User: The target is UPF0102 protein JGI1_02250, from Bacteria: MKKDKGKIGEDIAVKFLSRKGYKILKRNYRYGHGEIDIIAMDKDVLIFVEVRMKLSDKFGSPEDSITIKKREQLKKIANAFIQMNDVNFSECRFDVIGITFKDGKFTINHIENAFQ

The starting nanobody, numbered sequentially along its chain, is: QVQLQESGGGLVQPGGSLRLSCAASGFTFSDEVMYWVRQAPEKGLEWVSTIFQDGIEKYYKDSVKGRFTVSRDNAKNTLYLQMNSLKPEDAAQYYCARIVLYDGPAFGVLYRGQGTQVTVSS

Predicted starting complex, target first:
């Protein structure tokens, strides 16, 4: 599902975060069998971002239901990024950007601290 | 006035080929990432392909990889989609598109033309 959305959702999310003043450090960071869609910095806060997008108005929100398994996978990848890169930060967090497409328009829902 | 005009659709048999064109005006085409999207009856809008400004970085939906080729001619403000080995599931209204973010926390707009119909039937 996410691969079939291509770059549209990620491009929208990067533009949205950049307009918020975040610095984009990395896109599509892979570790093992998973990846983090966007890694960004807001001042001294390191932010790992999952992008979810629906191109139809099907039931449910794109930002819903990050499974416990997915959360643990994302934490592992985030730890790998921190250990392998020389980045200074005071705290880190996991965010979700939900993108809904309807009638030619994207609606963005940015959920800060979506999980711990 | 920003305009996108798709053309080149038609009726083909399975396995056939079509080349879609998109004429762009009213914006600096060479500065924009461009997209092909499609919509079949009773379905939502579906992303097909992305091409970056210089025409080198390209991405495709998995189901069309190896069959479709996106390209652009920035001197002619034209976007192309070469579609080979067409299947019945490729039948849709095809749109070229660009995305504009507006100021504010939760919006963006996908601009597209009127589209061009691709029909695949035996």

Expert: Every structure and binding outcome here is predicted rather than measured.

User: What does p.Leu110Ser, in the binder's CDR3, do in the first trial?

Expert: Predicted affinity falls, so the start remains the incumbent. Neither version can be placed reliably on the target, which leaves no contacts to explain the drop.

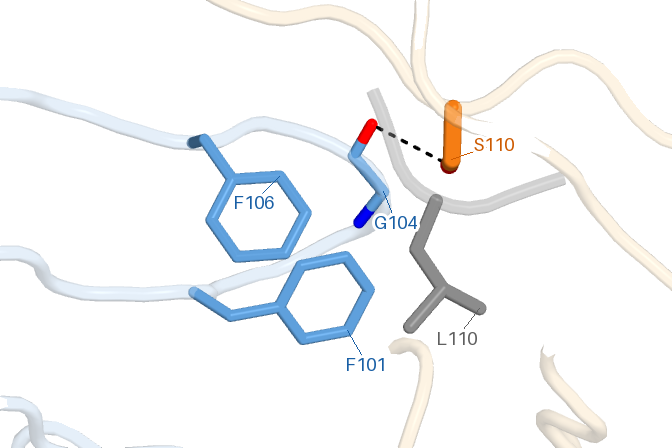
Binder p.Leu110Ser is shown with target Phe101, Gly104 and Phe106, the old side chain in gray, the new in orange and the target residues in blue. Each close-up shows one of several predicted models, with close polar atoms joined by dashes; only those that persist from model to model count as bonds in the text.

User: What about p.Tyr59Phe in CDR2?

Expert: Computed binding is about level, and Tyr59 stays. With or without the ring's hydroxyl, the binder's placement is uncertain.

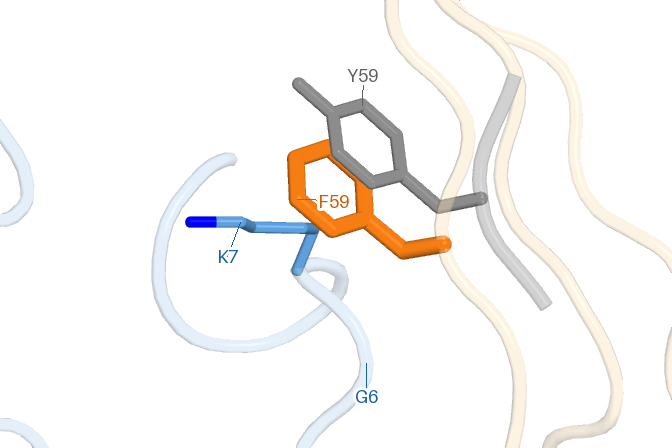
Binder p.Tyr59Phe is shown with target Gly6 and Lys7.

User: How does p.Pro105Thr in CDR3 fare?

Expert: This variant is far more likely to bind, by the model, and becomes the incumbent. The binder now has a well-defined pose, although its Thr105 only grazes target Phe16. Proline restricts the backbone and lacks an amide hydrogen, so its removal may let the neighboring binder residues pair with a target strand.

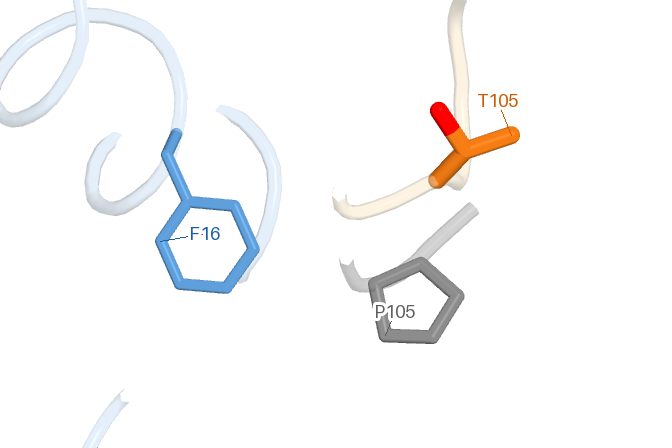
Binder p.Pro105Thr is shown with target Phe16.

User: And p.Leu110Tyr, further along CDR3?

Expert: Predicted affinity falls steeply, so the incumbent stands. Binder Leu110 rests against target Phe101 and shares a backbone hydrogen bond with target Gly104. With tyrosine, no reliable pose remains, perhaps because its polar tip suits this nonpolar spot poorly.

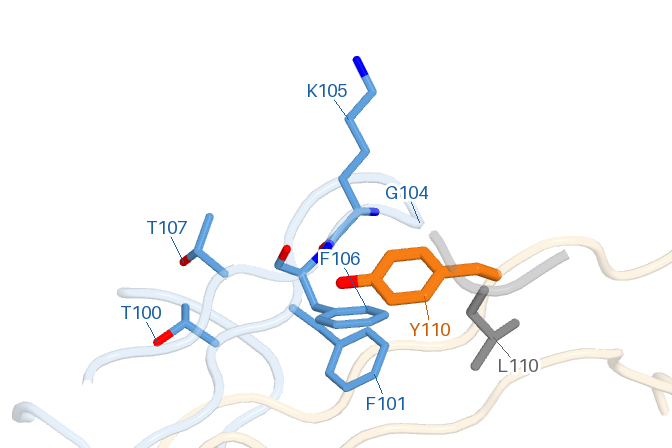
Binder p.Leu110Tyr is laid onto the earlier design's pose, near target Phe101, Gly104 and Phe106.

User: What happens with p.Thr105Phe?

Expert: It is expected to be a weaker binder, and Thr105 is retained. Threonine's light touch on target Phe16 gives way to a ring with no consistent partner. Binder Asp103 also loses its salt bridge to target Arg19, and binder Phe107 leaves target Thr107, suggesting that the bulky ring disturbs the loop.

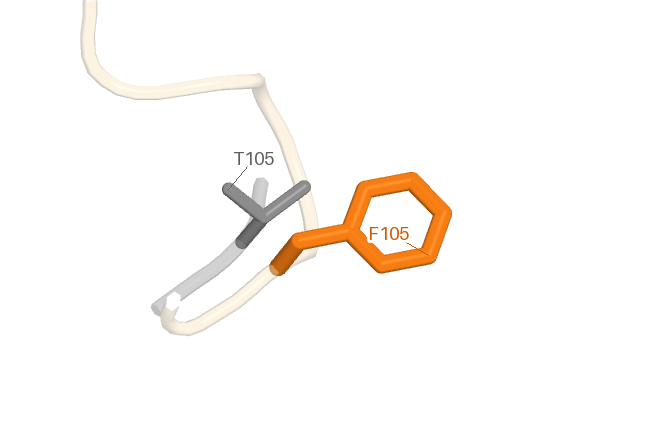
Binder p.Thr105Phe is shown with no target residue near enough to draw.

User: What does the neighboring mutation p.Ala106Gln do?

Expert: Computed binding goes up sharply, making this the incumbent. Both residues lie against target Ile108 and pair with its backbone, so the local contacts do not explain the gain.

Elsewhere, binder Glu32 gains a salt bridge to target Lys15, binder Val33 meets target Asp11, and binder Thr50 hydrogen-bonds to the backbone of target Gly6. Other contacts go, including the salt bridge from binder Lys61 to target Asp4. The benefit may come from this wider adjustment.

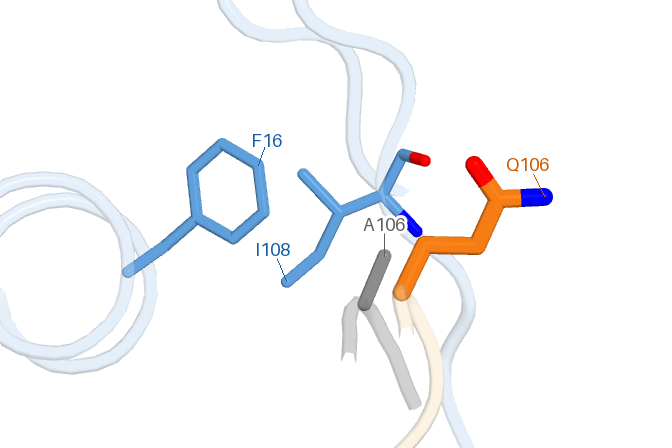
Binder p.Ala106Gln is shown with target Phe16 and Ile108.

User: How about p.Phe52Tyr in CDR2?

Expert: The variant is predicted to bind far worse and is set aside. Binder Phe52 nestles against target Lys7 and Arg27, whereas tyrosine hydrogen-bonds to target Asp11 and Arg27. The contacts just gained by binder Glu32, Val33 and Thr50 disappear. Accommodating the hydroxyl seems to cost more than its hydrogen bonds return.

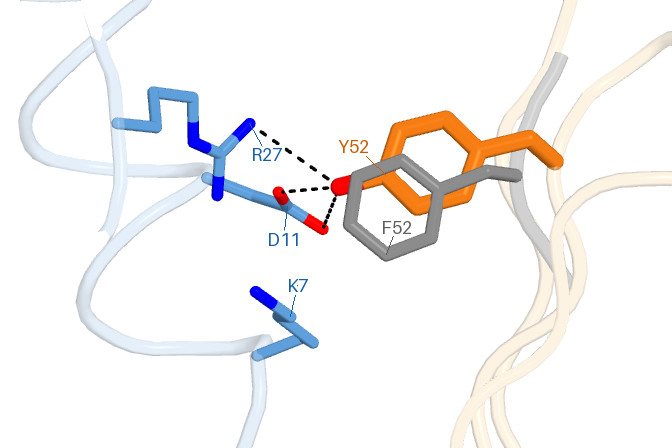
Binder p.Phe52Tyr is shown with target Lys7, Asp11 and Arg27.

User: What comes of p.Val33Arg in CDR1?

Expert: Computed binding goes down a long way, so Val33 stays. Arginine turns valine's packing against target Asp11 into a salt bridge, but the binder shifts. Binder Glu32, Tyr35 and Phe52 lose, respectively, the salt bridge to target Lys15, the hydrogen bond to target Asp11 and the contact with target Lys7. The charge is complementary, but the side chain is probably too long.

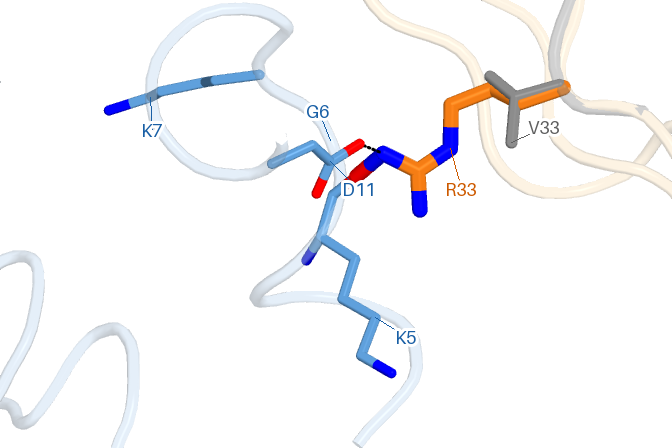
Binder p.Val33Arg is shown with target Lys5, Gly6, Lys7 and Asp11, the old binder laid onto the new pose.

User: And p.Glu32Trp beside it?

Expert: By the model, this variant is much less likely to bind, and the incumbent holds. Tryptophan cannot replace glutamate's salt bridge to target Lys15, and the binder no longer has a dependable placement. Lost charge, added bulk or both could be responsible.

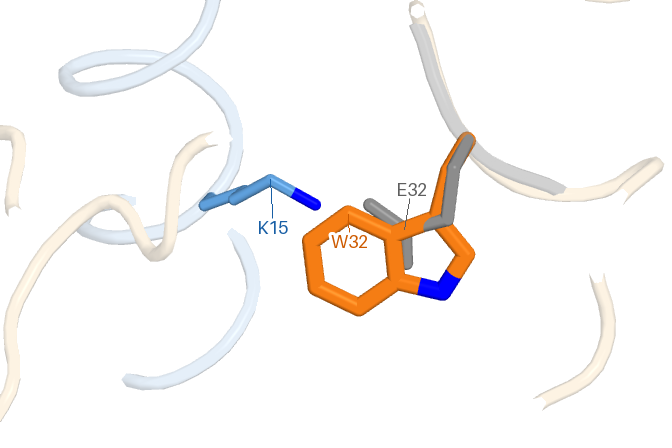
Binder p.Glu32Trp is laid onto the earlier design's pose, beside target Lys15.

User: Back in CDR3, what does p.Phe107Glu do?

Expert: Predicted affinity rises, and the variant takes over as the incumbent. Glutamate leans on target Thr107, as phenylalanine does. Nearby, binder Thr105 gains a backbone hydrogen bond to target Arg19 while binder Leu101 loses one, and binder Gln106 reaches target Phe16. An acid may suit this lysine-rich target better than an aromatic ring, though Glu107 shows no salt bridge of its own.

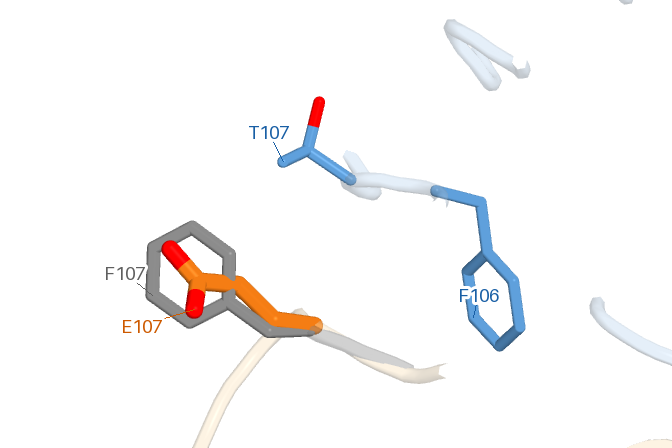
Binder p.Phe107Glu is shown with target Phe106 and Thr107.

User: What about p.Tyr102Leu in the same loop?

Expert: It is predicted to bind about as well, and the incumbent keeps Tyr102. Either residue hydrogen-bonds to target Arg19 through its backbone, which probably explains why the side chain swap matters little.

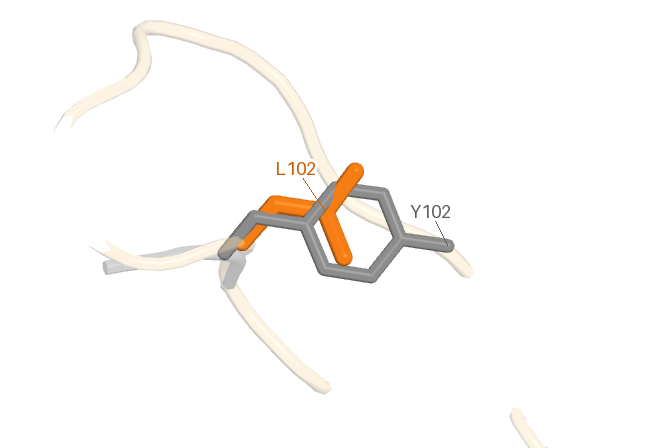
Binder p.Tyr102Leu is shown without target residues, as none lies close enough.

User: How does the trial of p.Gln106Leu turn out?

Expert: Predicted affinity hardly moves, so Gln106 remains. Leucine preserves the packing against target Phe16 and Ile108 and the backbone pairing with the latter. Glutamine's amide thus looks dispensable, and its advantage over alanine may lie in size.

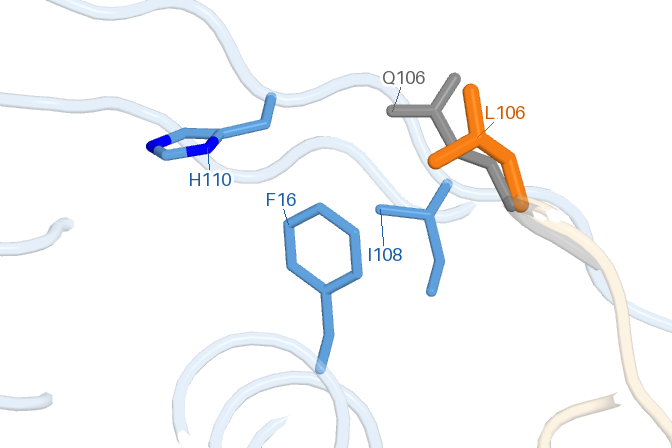
Binder p.Gln106Leu is shown with target Phe16, Ile108 and His110.

User: And p.Val109Gln, also in CDR3?

Expert: Computed binding goes down, and the mutation is dropped. Both side chains touch target Lys105, and binder Leu101 even adds a contact with target Lys15, so the contacts give no clear reason. Valine's branched shape may better support the extended backbone here.

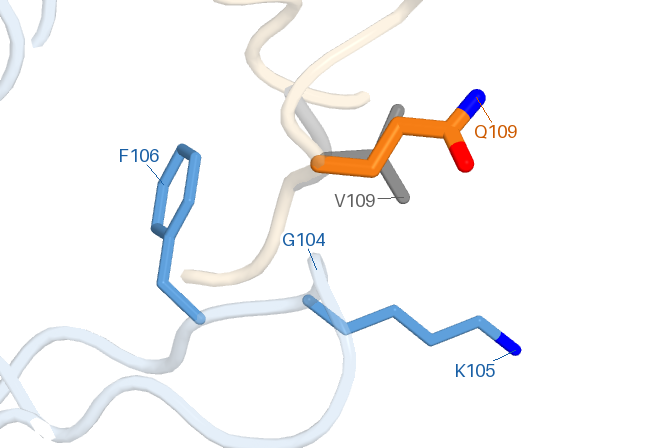
Binder p.Val109Gln is shown with target Gly104, Lys105 and Phe106.

User: What does p.Phe52Asp do in CDR2?

Expert: A weaker binder is expected, leaving the incumbent in place. Although target Lys7 and Arg27 are positive, aspartate holds on to neither. The salt bridge from binder Glu57 to target Arg27 also goes, as does the contact of binder Val33 with target Asp11. Those long basic side chains apparently serve as a packing surface for the phenyl ring, which a short acid cannot cover.

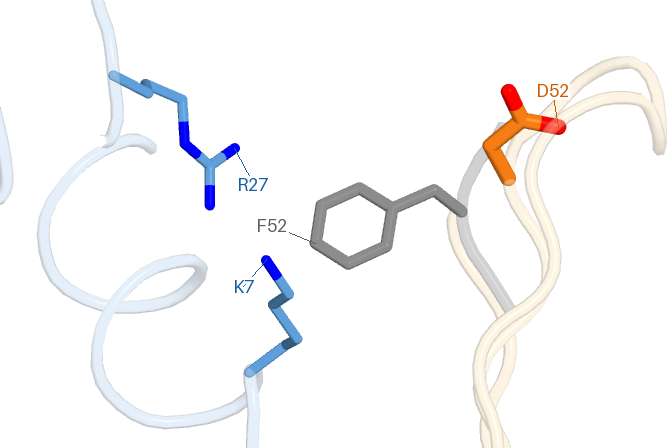
Binder p.Phe52Asp is shown with target Lys7 and Arg27.

User: How does p.Gly108Ala in CDR3 compare?

Expert: It is about as likely to bind, by the model, and Gly108 stays. The backbone hydrogen bond to target Phe106 survives the added methyl. Binder Glu107 trades its contact with target Thr107 for a salt bridge to target Lys105, while binder Leu110 leaves target Phe101, so gains and losses may cancel.

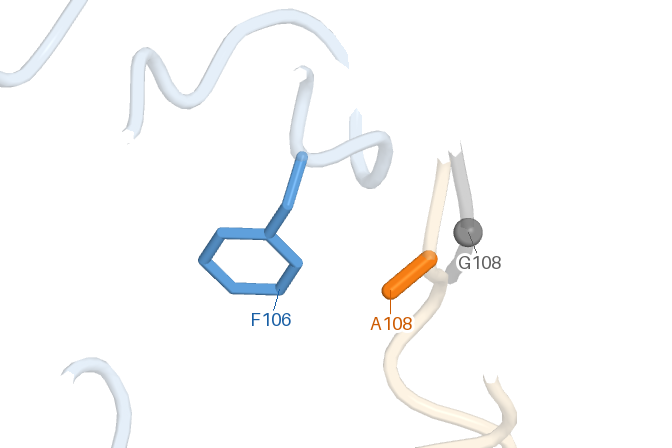
Binder p.Gly108Ala is shown with target Phe106.

User: What does p.Leu110Tyr do on the present incumbent?

Expert: It is again predicted to bind much worse and is not kept. Tyrosine retains leucine's contact with target Phe101 and backbone bond to target Gly104, and also reaches target Ile8. However, the binder moves, separating its Glu32, Val33 and Phe52 from target Lys15, Asp11 and Lys7, respectively. These distant losses probably outweigh the added contact.

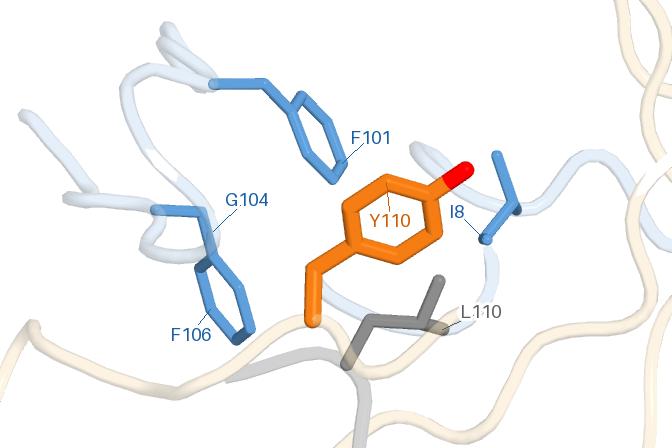
Binder p.Leu110Tyr is shown with target Ile8, Phe101, Gly104 and Phe106.

User: And p.Leu110Trp?

Expert: Computed binding is essentially unchanged, so Leu110 remains. Tryptophan keeps the contacts with target Phe101 and Gly104 and adds target Ile8 without displacing the binder. Size alone therefore seems not to be tyrosine's problem. Its hydroxyl is a plausible cause, which would also fit the result with serine.

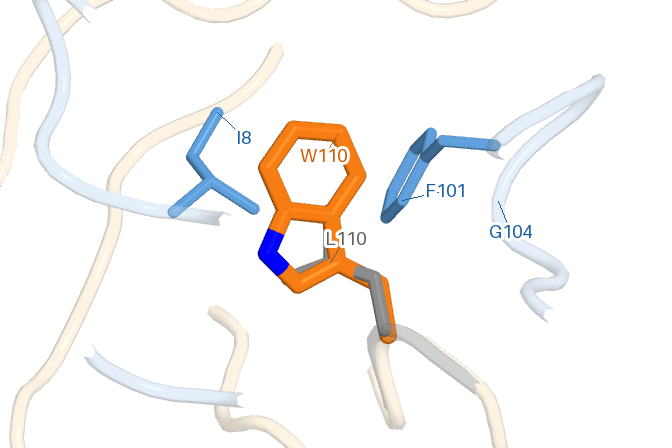
Binder p.Leu110Trp is shown with target Ile8, Phe101 and Gly104.

User: What happens with p.Val33Leu in CDR1?

Expert: Predicted affinity falls, and valine is retained. Leucine still touches target Asp11, but binder Phe52 comes away from target Lys7 and Arg27, and binder Glu57 loses its salt bridge to that arginine. As with p.Val33Arg, a longer side chain appears to unsettle the neighboring CDR2 contacts.

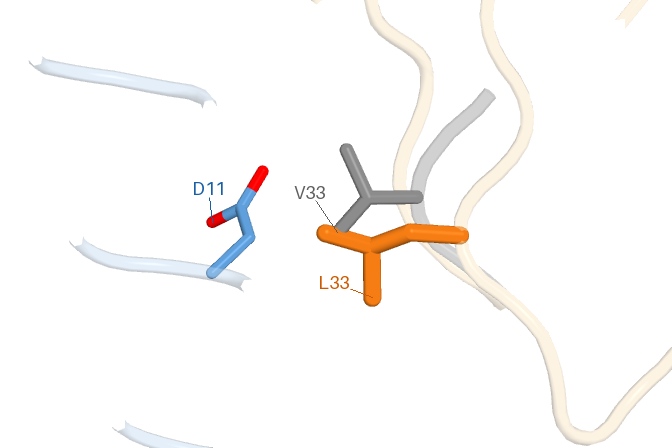
Binder p.Val33Leu is shown with target Asp11.

User: Which design ranks highest overall?

Expert: The incumbent, carrying p.Pro105Thr + p.Ala106Gln + p.Phe107Glu, has a confidently modelled interface and is expected to be a far stronger binder than the start. Its sequence is: QVQLQESGGGLVQPGGSLRLSCAASGFTFSDEVMYWVRQAPEKGLEWVSTIFQDGIEKYYKDSVKGRFTVSRDNAKNTLYLQMNSLKPEDAAQYYCARIVLYDGTQEGVLYRGQGTQVTVSS

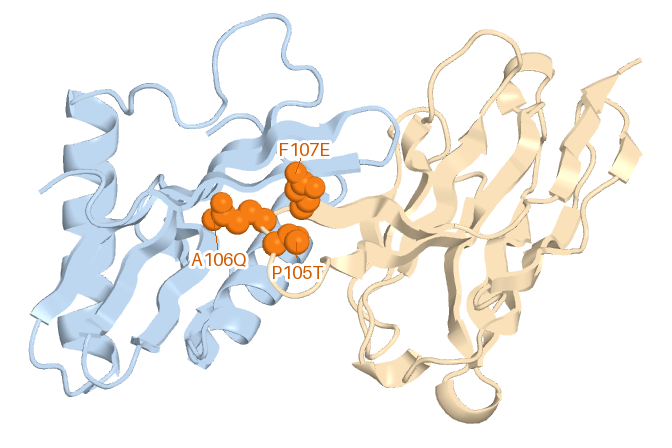
The whole final complex is shown with the target in pale blue, the binder in pale orange and the side chains that differ from the start as orange spheres.

User: What does this target want from a binder?

Expert: The predictions favor a CDR3 that runs along a target strand, with the backbones of binder Gln106, Gly108 and Leu110 paired to target Ile108, Phe106 and Gly104. In that loop they prefer threonine to proline or phenylalanine at 105, glutamine or leucine at 106, glutamate to phenylalanine at 107, and valine to glutamine at 109. Binder position 110 suits leucine or tryptophan against target Phe101, while binder positions 102 and 108 tolerate leucine and alanine, respectively. Binder Ile99 and Leu101 cover the adjacent target helix, though no trial varies them.

In CDR1 and CDR2, they favor acidic Glu32 facing target Lys15, compact Val33 against target Asp11, and the nonpolar ring of Phe52 across target Lys7 and Arg27. They argue against giving the binder tryptophan at 32, longer side chains at 33, tyrosine or aspartate at 52, and serine or tyrosine at 110. A new salt bridge or hydrogen bond is predicted to be a poor trade when it displaces the surrounding contacts.